# Designing a minibinder for a biotin carboxyl carrier protein

The target is the acetyl-CoA carboxylase biotin carboxyl carrier protein from the Terrabacteria group, possibly just one domain of it.

Target sequence: VCPPAASQEDAPTAPAAVSGTWVKAPLVGTYYAAPSPESEPFVTVGKRVKKGDVLMIIESMKLMNEVLCEQEGTVAEILVQNGDAVEFDQPILRIE

Starting binder: SAEEARELAIRIIESMKQMLKNKEKLKEMAAEGGDEAKEEVREGLAELKREYRRLRRKLDRAAKEMKPKDARRAKRAFEELGERIMQ

Co-folded model of the target and the binder:
């Protein structure tokens, strides 16, 4: 019997298999990791983030849309690269 | 599942709200800018309309999986925002 989990996955490692929260693209657009090409990225894997920190920019409809951190944690993975096209509701990065 | 579809519909509605904010910003750019800004605004509005149509299809599919009352509420909210977006 697997341990209790936040989802209905009955795997023995359900809590470890679903760790943290996915940040998904709120709009179709282009992912940017930094505010400008010569700037350092907002976040990298392993960085601690707090509520209100900018995680990324999604350029959509010719406008730059900042995506803010809604819960603190550590960036566990980032699935996209600077300049990649993203779709509505596409997972971008995970915070644990 | 019905709950997953309901949650997706909520995210669609939030995306529509962001799209409306973007439209308002595009209108400000057109009012303040020159010919180059108006070209950018035209392109931005075209992208907005394309995404509106995509989200409409996603909402229609999600509504088939939802409870009828939830589906009606989601469609009403979507249409209200859509009218403002397409205006």
């Amino acid at each position: 019997v697997c341990p209790p989990a936040a989802s209905q996955e009955d795997a023995p490692t359900a809590p470890a298999a679903v760790s943290g929260t996915w940040v998904k693209a709120p709009l179709v657009g282009t992912y940017y990791a930094a505010p400008s090409p010569e700037s350092e990225p907002f976040v990298t894997v392993g960085k601690r983030v707090k509520k209100g920190d900018v995680l990324m920019i999604i350029e959509s409809m010719k406008l730059m849309n900042e995506v803010l951190c809604e819960q603190e944690g550590t960036v566990a993975e980032i699935l996209v690269q600077n300049g990649d096209a993203v779709e509505f509701d596409q997972p971008i990065l995970r915070i644990e | 599942s019905a709950e997953e579809a309901r949650e997706l519909a909520i995210r669609i509605i939030e995306s529509m709200k962001q799209m409306l904010k973007n439209k308002e910003k595009l209108k400000e750019m057109a009012a303040e800018g020159g010919d180059e800004a108006k070209e950018e605004v035209r392109e931005g509005l075209a992208e907005l309309k394309r995404e509106y149509r995509r989200l409409r299809r996603k909402l229609d599919r999600a509504a088939k999986e939802m409870k009828p009352k939830d589906a009606r509420r989601a469609k009403r909210a979507f249409e209200e925002l859509g009218e403002r977006i397409m205006q």

All structures and binding effects here are model predictions, and experiments might show otherwise.

## Leu48Met and Glu79Arg

Problem: How do Leu48Met in binder helix 2 and Glu79Arg in helix 3 affect binding?

Solution: Predicted binding is essentially unchanged, so the starting design stays. Methionine, like leucine, offers a nonpolar surface to target Met61. Neither residue at binder position 79 makes lasting contact with the target.

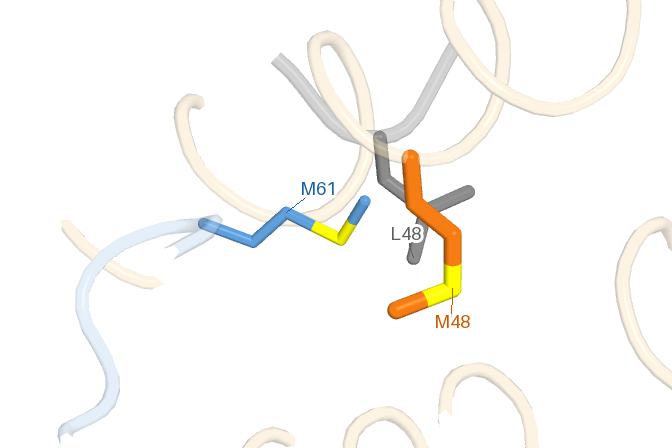
Leu48Met beside target Met61, with the old side chain gray, the new one orange and target residues blue. Each close-up shows one of several predicted models, with close polar atoms joined by dashes; the description keeps to bonds found in a majority of the models.

## Leu26Tyr and Glu51Asp

Problem: What follows from Leu26Tyr in helix 1 and Glu51Asp in helix 2?

Solution: The mutant is predicted to bind more weakly and is dropped. Leu26 rests against target Leu63, whereas tyrosine only grazes Leu63 and Met61. Glu51 lies against target Val28 and Met61, but the shorter aspartate just brushes Val28. Either loss of packing could be responsible.

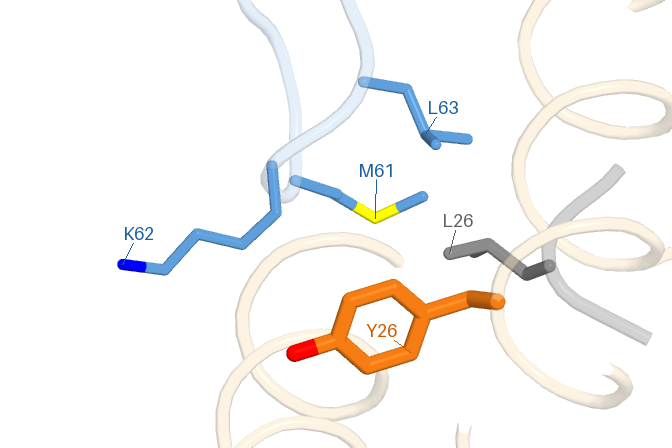
Leu26Tyr with target Met61, Lys62 and Leu63.

## Met19Ile and Lys58Leu

Problem: How does the binder fare with Met19Ile in helix 1 and Lys58Leu in helix 2?

Solution: It is predicted to bind more tightly and becomes the best design so far. Isoleucine keeps methionine's contacts with target Leu27 and Met61, and leucine takes over from lysine against target Phe88. Branched, uncharged side chains may suit these nonpolar partners, though the two contributions cannot be separated.

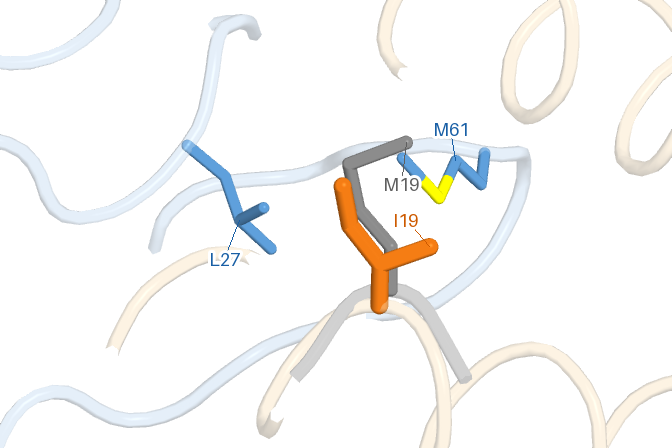
Met19Ile with target Leu27 and Met61.

## Ala37Val and Leu48Gly

Problem: What do Ala37Val and Leu48Gly, both in helix 2, do?

Solution: The model predicts tighter binding, and both replacements are carried forward. Position 37 has no stable target contact before or after. Glycine gives up nearly all of Leu48's contact with target Met61, which gains binder Leu26 as a partner and loses Glu51. Removing the side chain may let Met61 settle differently.

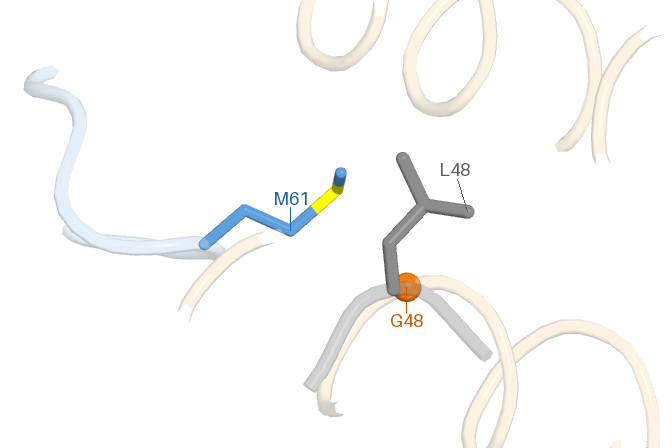
Leu48Gly beside target Met61.

## Lys23Val and Gly48Thr

Problem: What is the effect of Lys23Val in helix 1 with Gly48Thr in helix 2?

Solution: This mutant is predicted to bind much more weakly and is discarded. Valine loses Lys23's faint contact with target Met61. Threonine presses against Met61 where glycine leaves room, and binder Leu26 loses that partner, suggesting a less favorable fit.

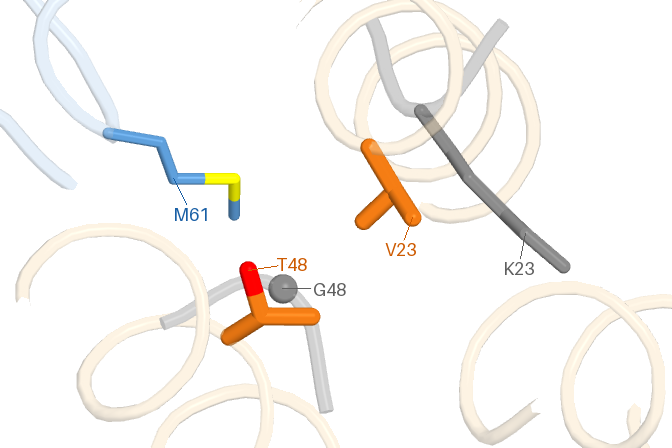
Gly48Thr and Lys23Val with target Met61.

## Arg11Lys and Leu55Tyr

Problem: How do Arg11Lys in helix 1 and Leu55Tyr in helix 2 compare with the best design so far?

Solution: Much weaker binding is predicted, so neither stays. Like arginine, lysine forms a salt bridge with target Asp89 near the positive Lys24, and it also touches Phe88. Tyrosine keeps Leu55's contact with target Phe88, but binder Leu58 loses its own, perhaps through crowding.

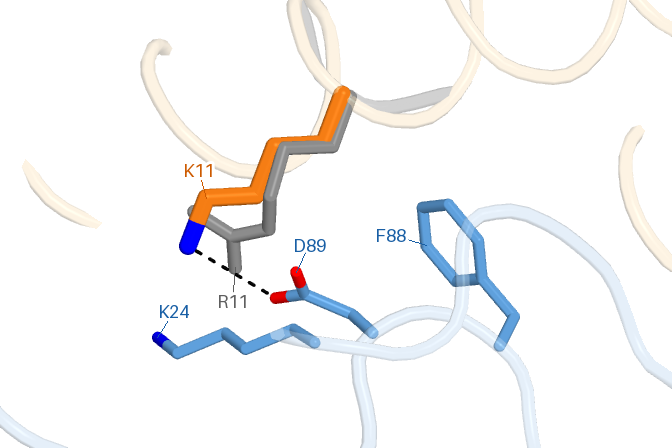
Arg11Lys with target Lys24, Phe88 and Asp89, the old binder laid onto the new pose.

## Arg11Asp and Ser15Leu

Problem: What happens when helix 1 carries Arg11Asp and Ser15Leu?

Solution: The mutant is predicted to bind far more weakly and is set aside. The model cannot place it reliably, so its contacts are unknown. Aspartate might repel target Asp89, Arg11's partner, and leucine lacks the hydroxyl for Ser15's hydrogen bond to the backbone of target Pro26.

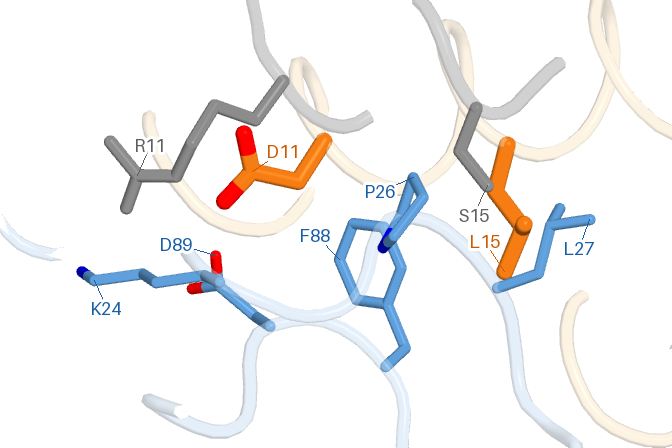
Ser15Leu and Arg11Asp with target Lys24, Pro26, Leu27, Phe88 and Asp89.

## Arg11Tyr and Glu51Lys

Problem: How does binding respond to Arg11Tyr in helix 1 and Glu51Lys in helix 2?

Solution: Predicted binding is far weaker, and both are dropped. The mutant's position on the target is too uncertain to assign contacts. Tyrosine cannot form the salt bridge to target Asp89, and lysine reverses the charge beside target Val28, but the cause remains open.

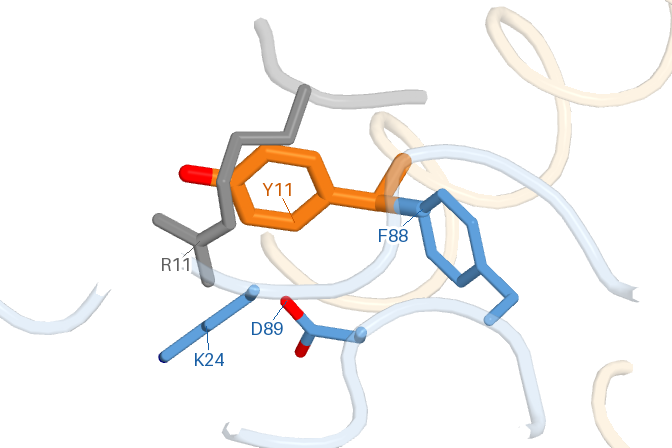
Arg11Tyr with target Lys24, Phe88 and Asp89.

## Ser15Thr and Glu40Phe

Problem: What comes of Ser15Thr in helix 1 with Glu40Phe in helix 2?

Solution: The pair is predicted to bind much more weakly and is not kept. Threonine preserves serine's hydrogen bond to target Pro26 and contact with Phe88, and adds Leu27. Phenylalanine, like glutamate, lies against target Lys62, though without a complementary charge. The contacts do not explain so large a loss.

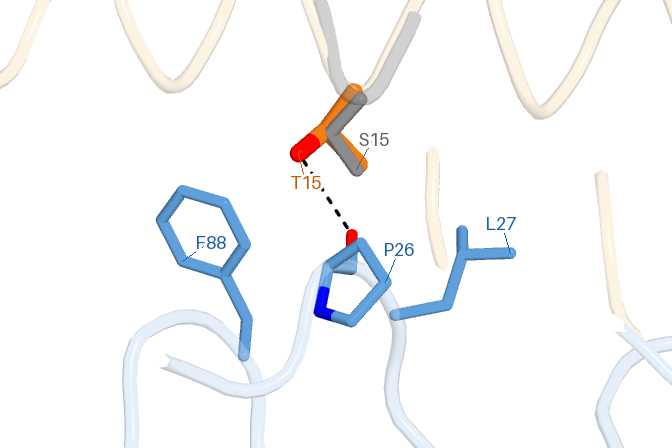
Ser15Thr with target Pro26, Leu27 and Phe88.

## Arg11Leu and Glu47Ser

Problem: How does a mutant with Arg11Leu in helix 1 and Glu47Ser in helix 2 fare?

Solution: It is expected to bind far more weakly and is discarded. Leucine trades the salt bridge with target Asp89 for contact with Phe88. Serine still touches target Met61 but lacks Glu47's hydrogen bond to its backbone. Losing both polar links together may be costly.

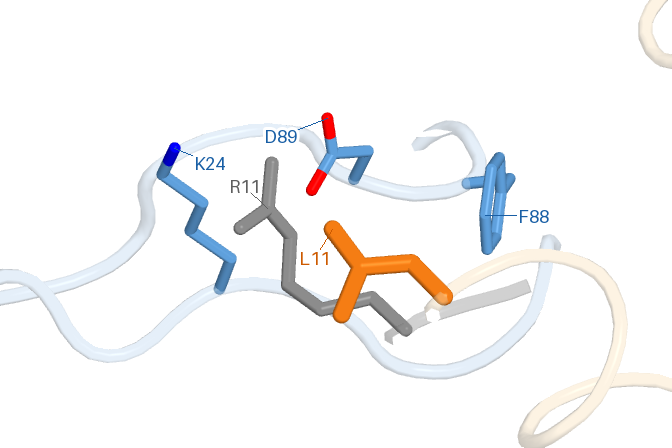
Arg11Leu with target Lys24, Phe88 and Asp89.

## Arg11His and Glu47Leu

Problem: What changes with Arg11His in helix 1 and Glu47Leu in helix 2?

Solution: Predicted binding holds about level, and the best design so far stands. Histidine touches target Phe88 and hydrogen-bonds to Asp89 in place of the salt bridge. Leucine loses the backbone bond to target Met61 but lies against both Met61 and Lys62. The new contacts may offset the losses.

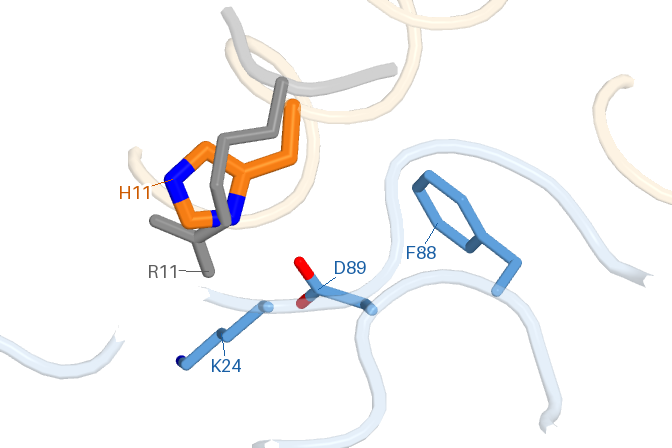
Arg11His with target Lys24, Phe88 and Asp89.

## Leu26Ile and Glu47Asp

Problem: What do Leu26Ile in helix 1 and Glu47Asp in helix 2 do to binding?

Solution: The model has this mutant binding more weakly, so it is dropped. Isoleucine retains leucine's contacts with target Met61 and Leu63. Aspartate, one carbon shorter than glutamate, touches Met61 without bonding to its backbone. Either that loss or isoleucine's different shape could matter.

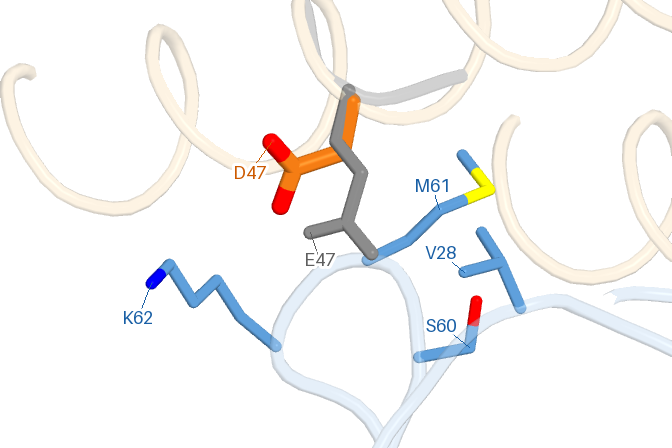
Glu47Asp with target Val28, Ser60, Met61 and Lys62.

## Glu14Arg and Glu51Gln

Problem: What results from Glu14Arg in helix 1 and Glu51Gln in helix 2?

Solution: Predicted to bind more tightly, this mutant becomes the best design so far. Glu14 has no lasting partner, whereas arginine forms a salt bridge with target Glu70. Glutamine keeps Glu51's contact with target Val28 and adds hydrogen bonds to its backbone and to Ser60, plausibly because an amide can donate as well as accept. Either replacement, or both, may help.

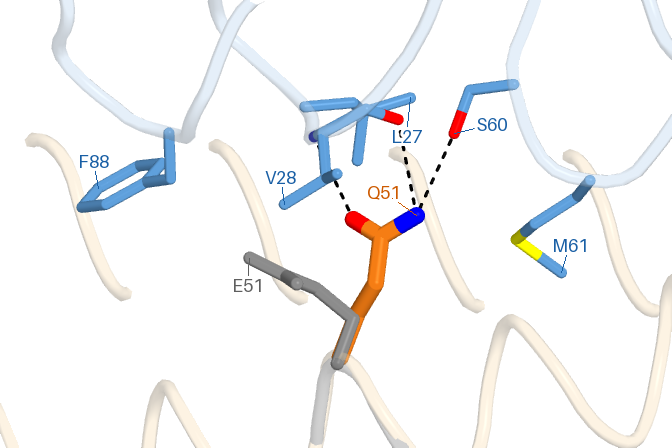
Glu51Gln with target Leu27, Val28, Ser60, Met61 and Phe88.

## Ile12Val and Leu26Lys

Problem: How do Ile12Val and Leu26Lys, both in helix 1, affect binding?

Solution: Weaker binding is predicted, and neither is kept. The smaller valine still meets target Phe88. Lysine keeps Leu26's contact with target Leu63 but leaves Met61 for Lys62, hydrogen-bonding to its backbone, while binder Glu43 stops packing against Lys62. The new bond may not repay the lost packing.

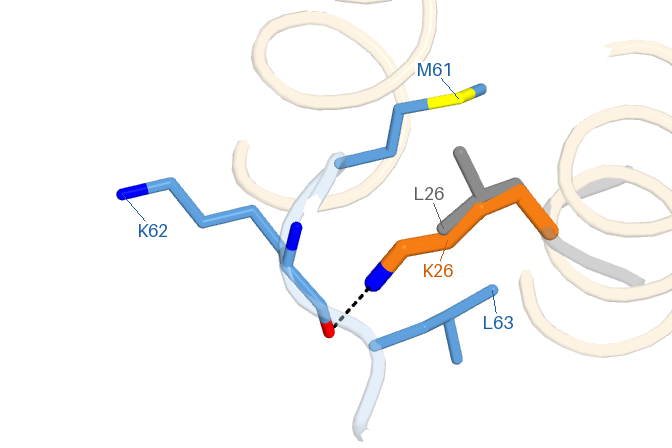
Leu26Lys with target Met61, Lys62 and Leu63.

## Gly48Thr and Leu55Ile

Problem: What happens when helix 2 takes Gly48Thr and Leu55Ile?

Solution: The mutant is predicted to bind much more weakly and is set aside. Isoleucine keeps Leu55's contact with target Phe88. Threonine and binder Gln51 now meet target Met61, which loses its contact with binder Leu26 and its hydrogen bond with Glu47. A second large loss involving Gly48Thr casts suspicion on that replacement.

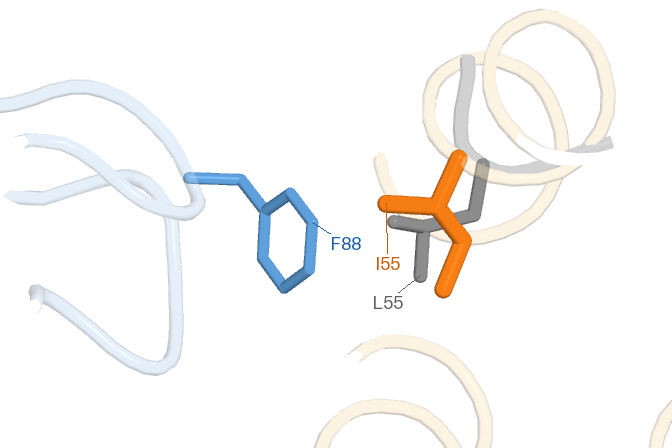
Leu55Ile beside target Phe88.

## Leu26Gln and Gly48Ala

Problem: How does the binder fare with Leu26Gln in helix 1 and Gly48Ala in helix 2?

Solution: Predicted binding weakens sharply, so both are discarded. Glutamine still touches target Leu63 but swaps leucine's packing against Met61 for a backbone hydrogen bond. Alanine meets Met61, and binder Glu47 loses its bond there. Even a methyl group may disturb this spot, though glutamine could also be responsible.

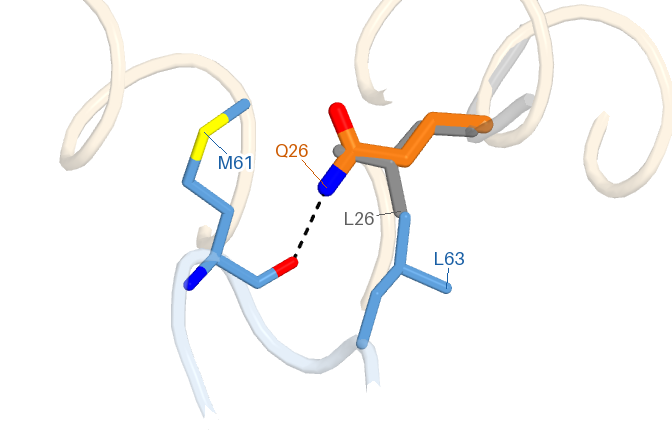
Leu26Gln with target Met61 and Leu63.

## Arg11Leu and Gly48Met

Problem: What follows from Arg11Leu in helix 1 with Gly48Met in helix 2?

Solution: This mutant is predicted to bind more weakly and is dropped. Leucine touches target Pro26, Phe88 and Asp89 without a salt bridge, and binder Leu8 gains the latter two. Methionine meets target Met61, which loses binder Leu26 and the Glu47 bond, while binder Ile19 leaves target Leu27. The added packing apparently falls short of these losses.

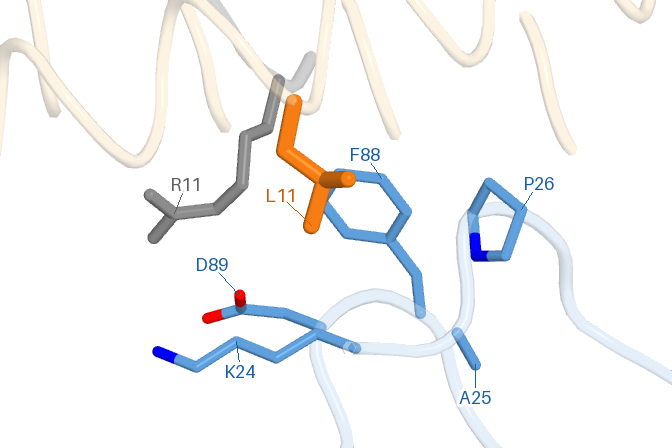
Arg11Leu with target Lys24, Ala25, Pro26, Phe88 and Asp89.

## Glu47Asn and Leu58Val

Problem: What is the effect of Glu47Asn and Leu58Val in helix 2?

Solution: Little changes in predicted binding, and the best design so far stays. Asparagine touches target Met61 without glutamate's backbone bond, suggesting that this bond is dispensable. The shorter valine loses target Phe88, but binder Leu8 picks it up and may compensate.

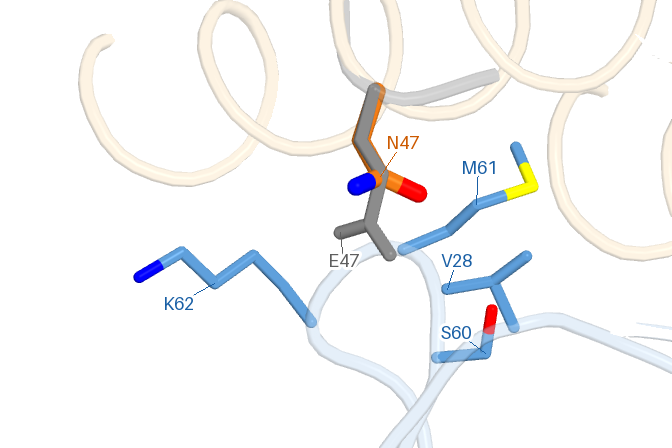
Glu47Asn with target Val28, Ser60, Met61 and Lys62.

## Arg11Asn and Gly48Phe

Problem: How does binding respond to Arg11Asn in helix 1 and Gly48Phe in helix 2?

Solution: The mutant is predicted to bind far more weakly and is not kept. Asparagine exchanges the salt bridge to target Asp89 for a hydrogen bond, and binder Leu8 gains Phe88 and Asp89. Phenylalanine meets target Met61, which again loses binder Leu26, consistent with a preference for open space at position 48.

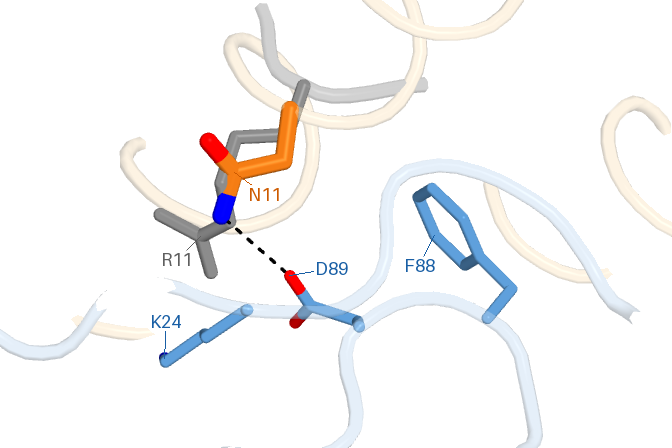
Arg11Asn with target Lys24, Phe88 and Asp89.

## The best design and what the target favors

The best design overall carries Glu14Arg, Met19Ile, Ala37Val, Leu48Gly, Glu51Gln and Lys58Leu. Its interface is modelled with confidence, and it is predicted to bind much more tightly than the starting binder.

Final binder: SAEEARELAIRIIRSMKQILKNKEKLKEMAAEGGDEVKEEVREGLAEGKRQYRRLRRLLDRAAKEMKPKDARRAKRAFEELGERIMQ

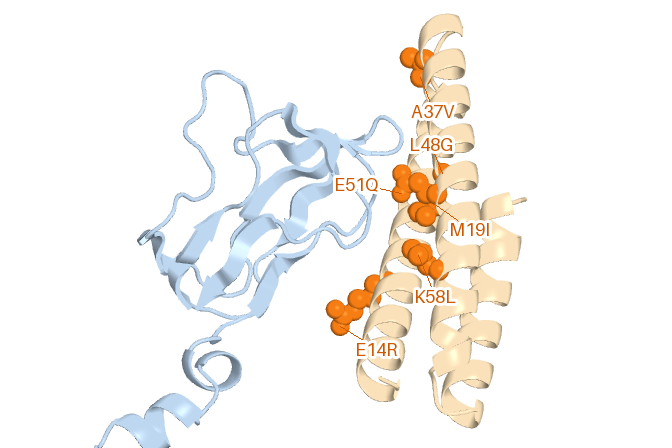
The final complex, with the target pale blue, the binder pale orange and side chains that differ from the start as orange spheres.

The predictions favor aliphatic side chains on two nonpolar patches: binder Ile12, Leu55 and Leu58 around target Phe88, and binder Ile19 and Leu26 against target Leu27, Met61 and Leu63. They favor glycine at binder position 48, apparently leaving room for Met61.

Among polar contacts, they favor binder Arg11 and Arg14 facing target Asp89 and Glu70, and binder Gln51 bonding to target Val28 and Ser60. Binder Ser15 bonds to target Pro26, Gln18 and Asn22 bond to target Asn65, and Glu40 and Glu43 pair with target Lys62. Binder position 47 appears more tolerant, and histidine may serve at 11.

Since all replacements come in pairs, individual effects remain inferences. On that basis, the predictions argue against filling position 48, replacing Leu26 or Ser15, and giving up a polar link to target Asp89.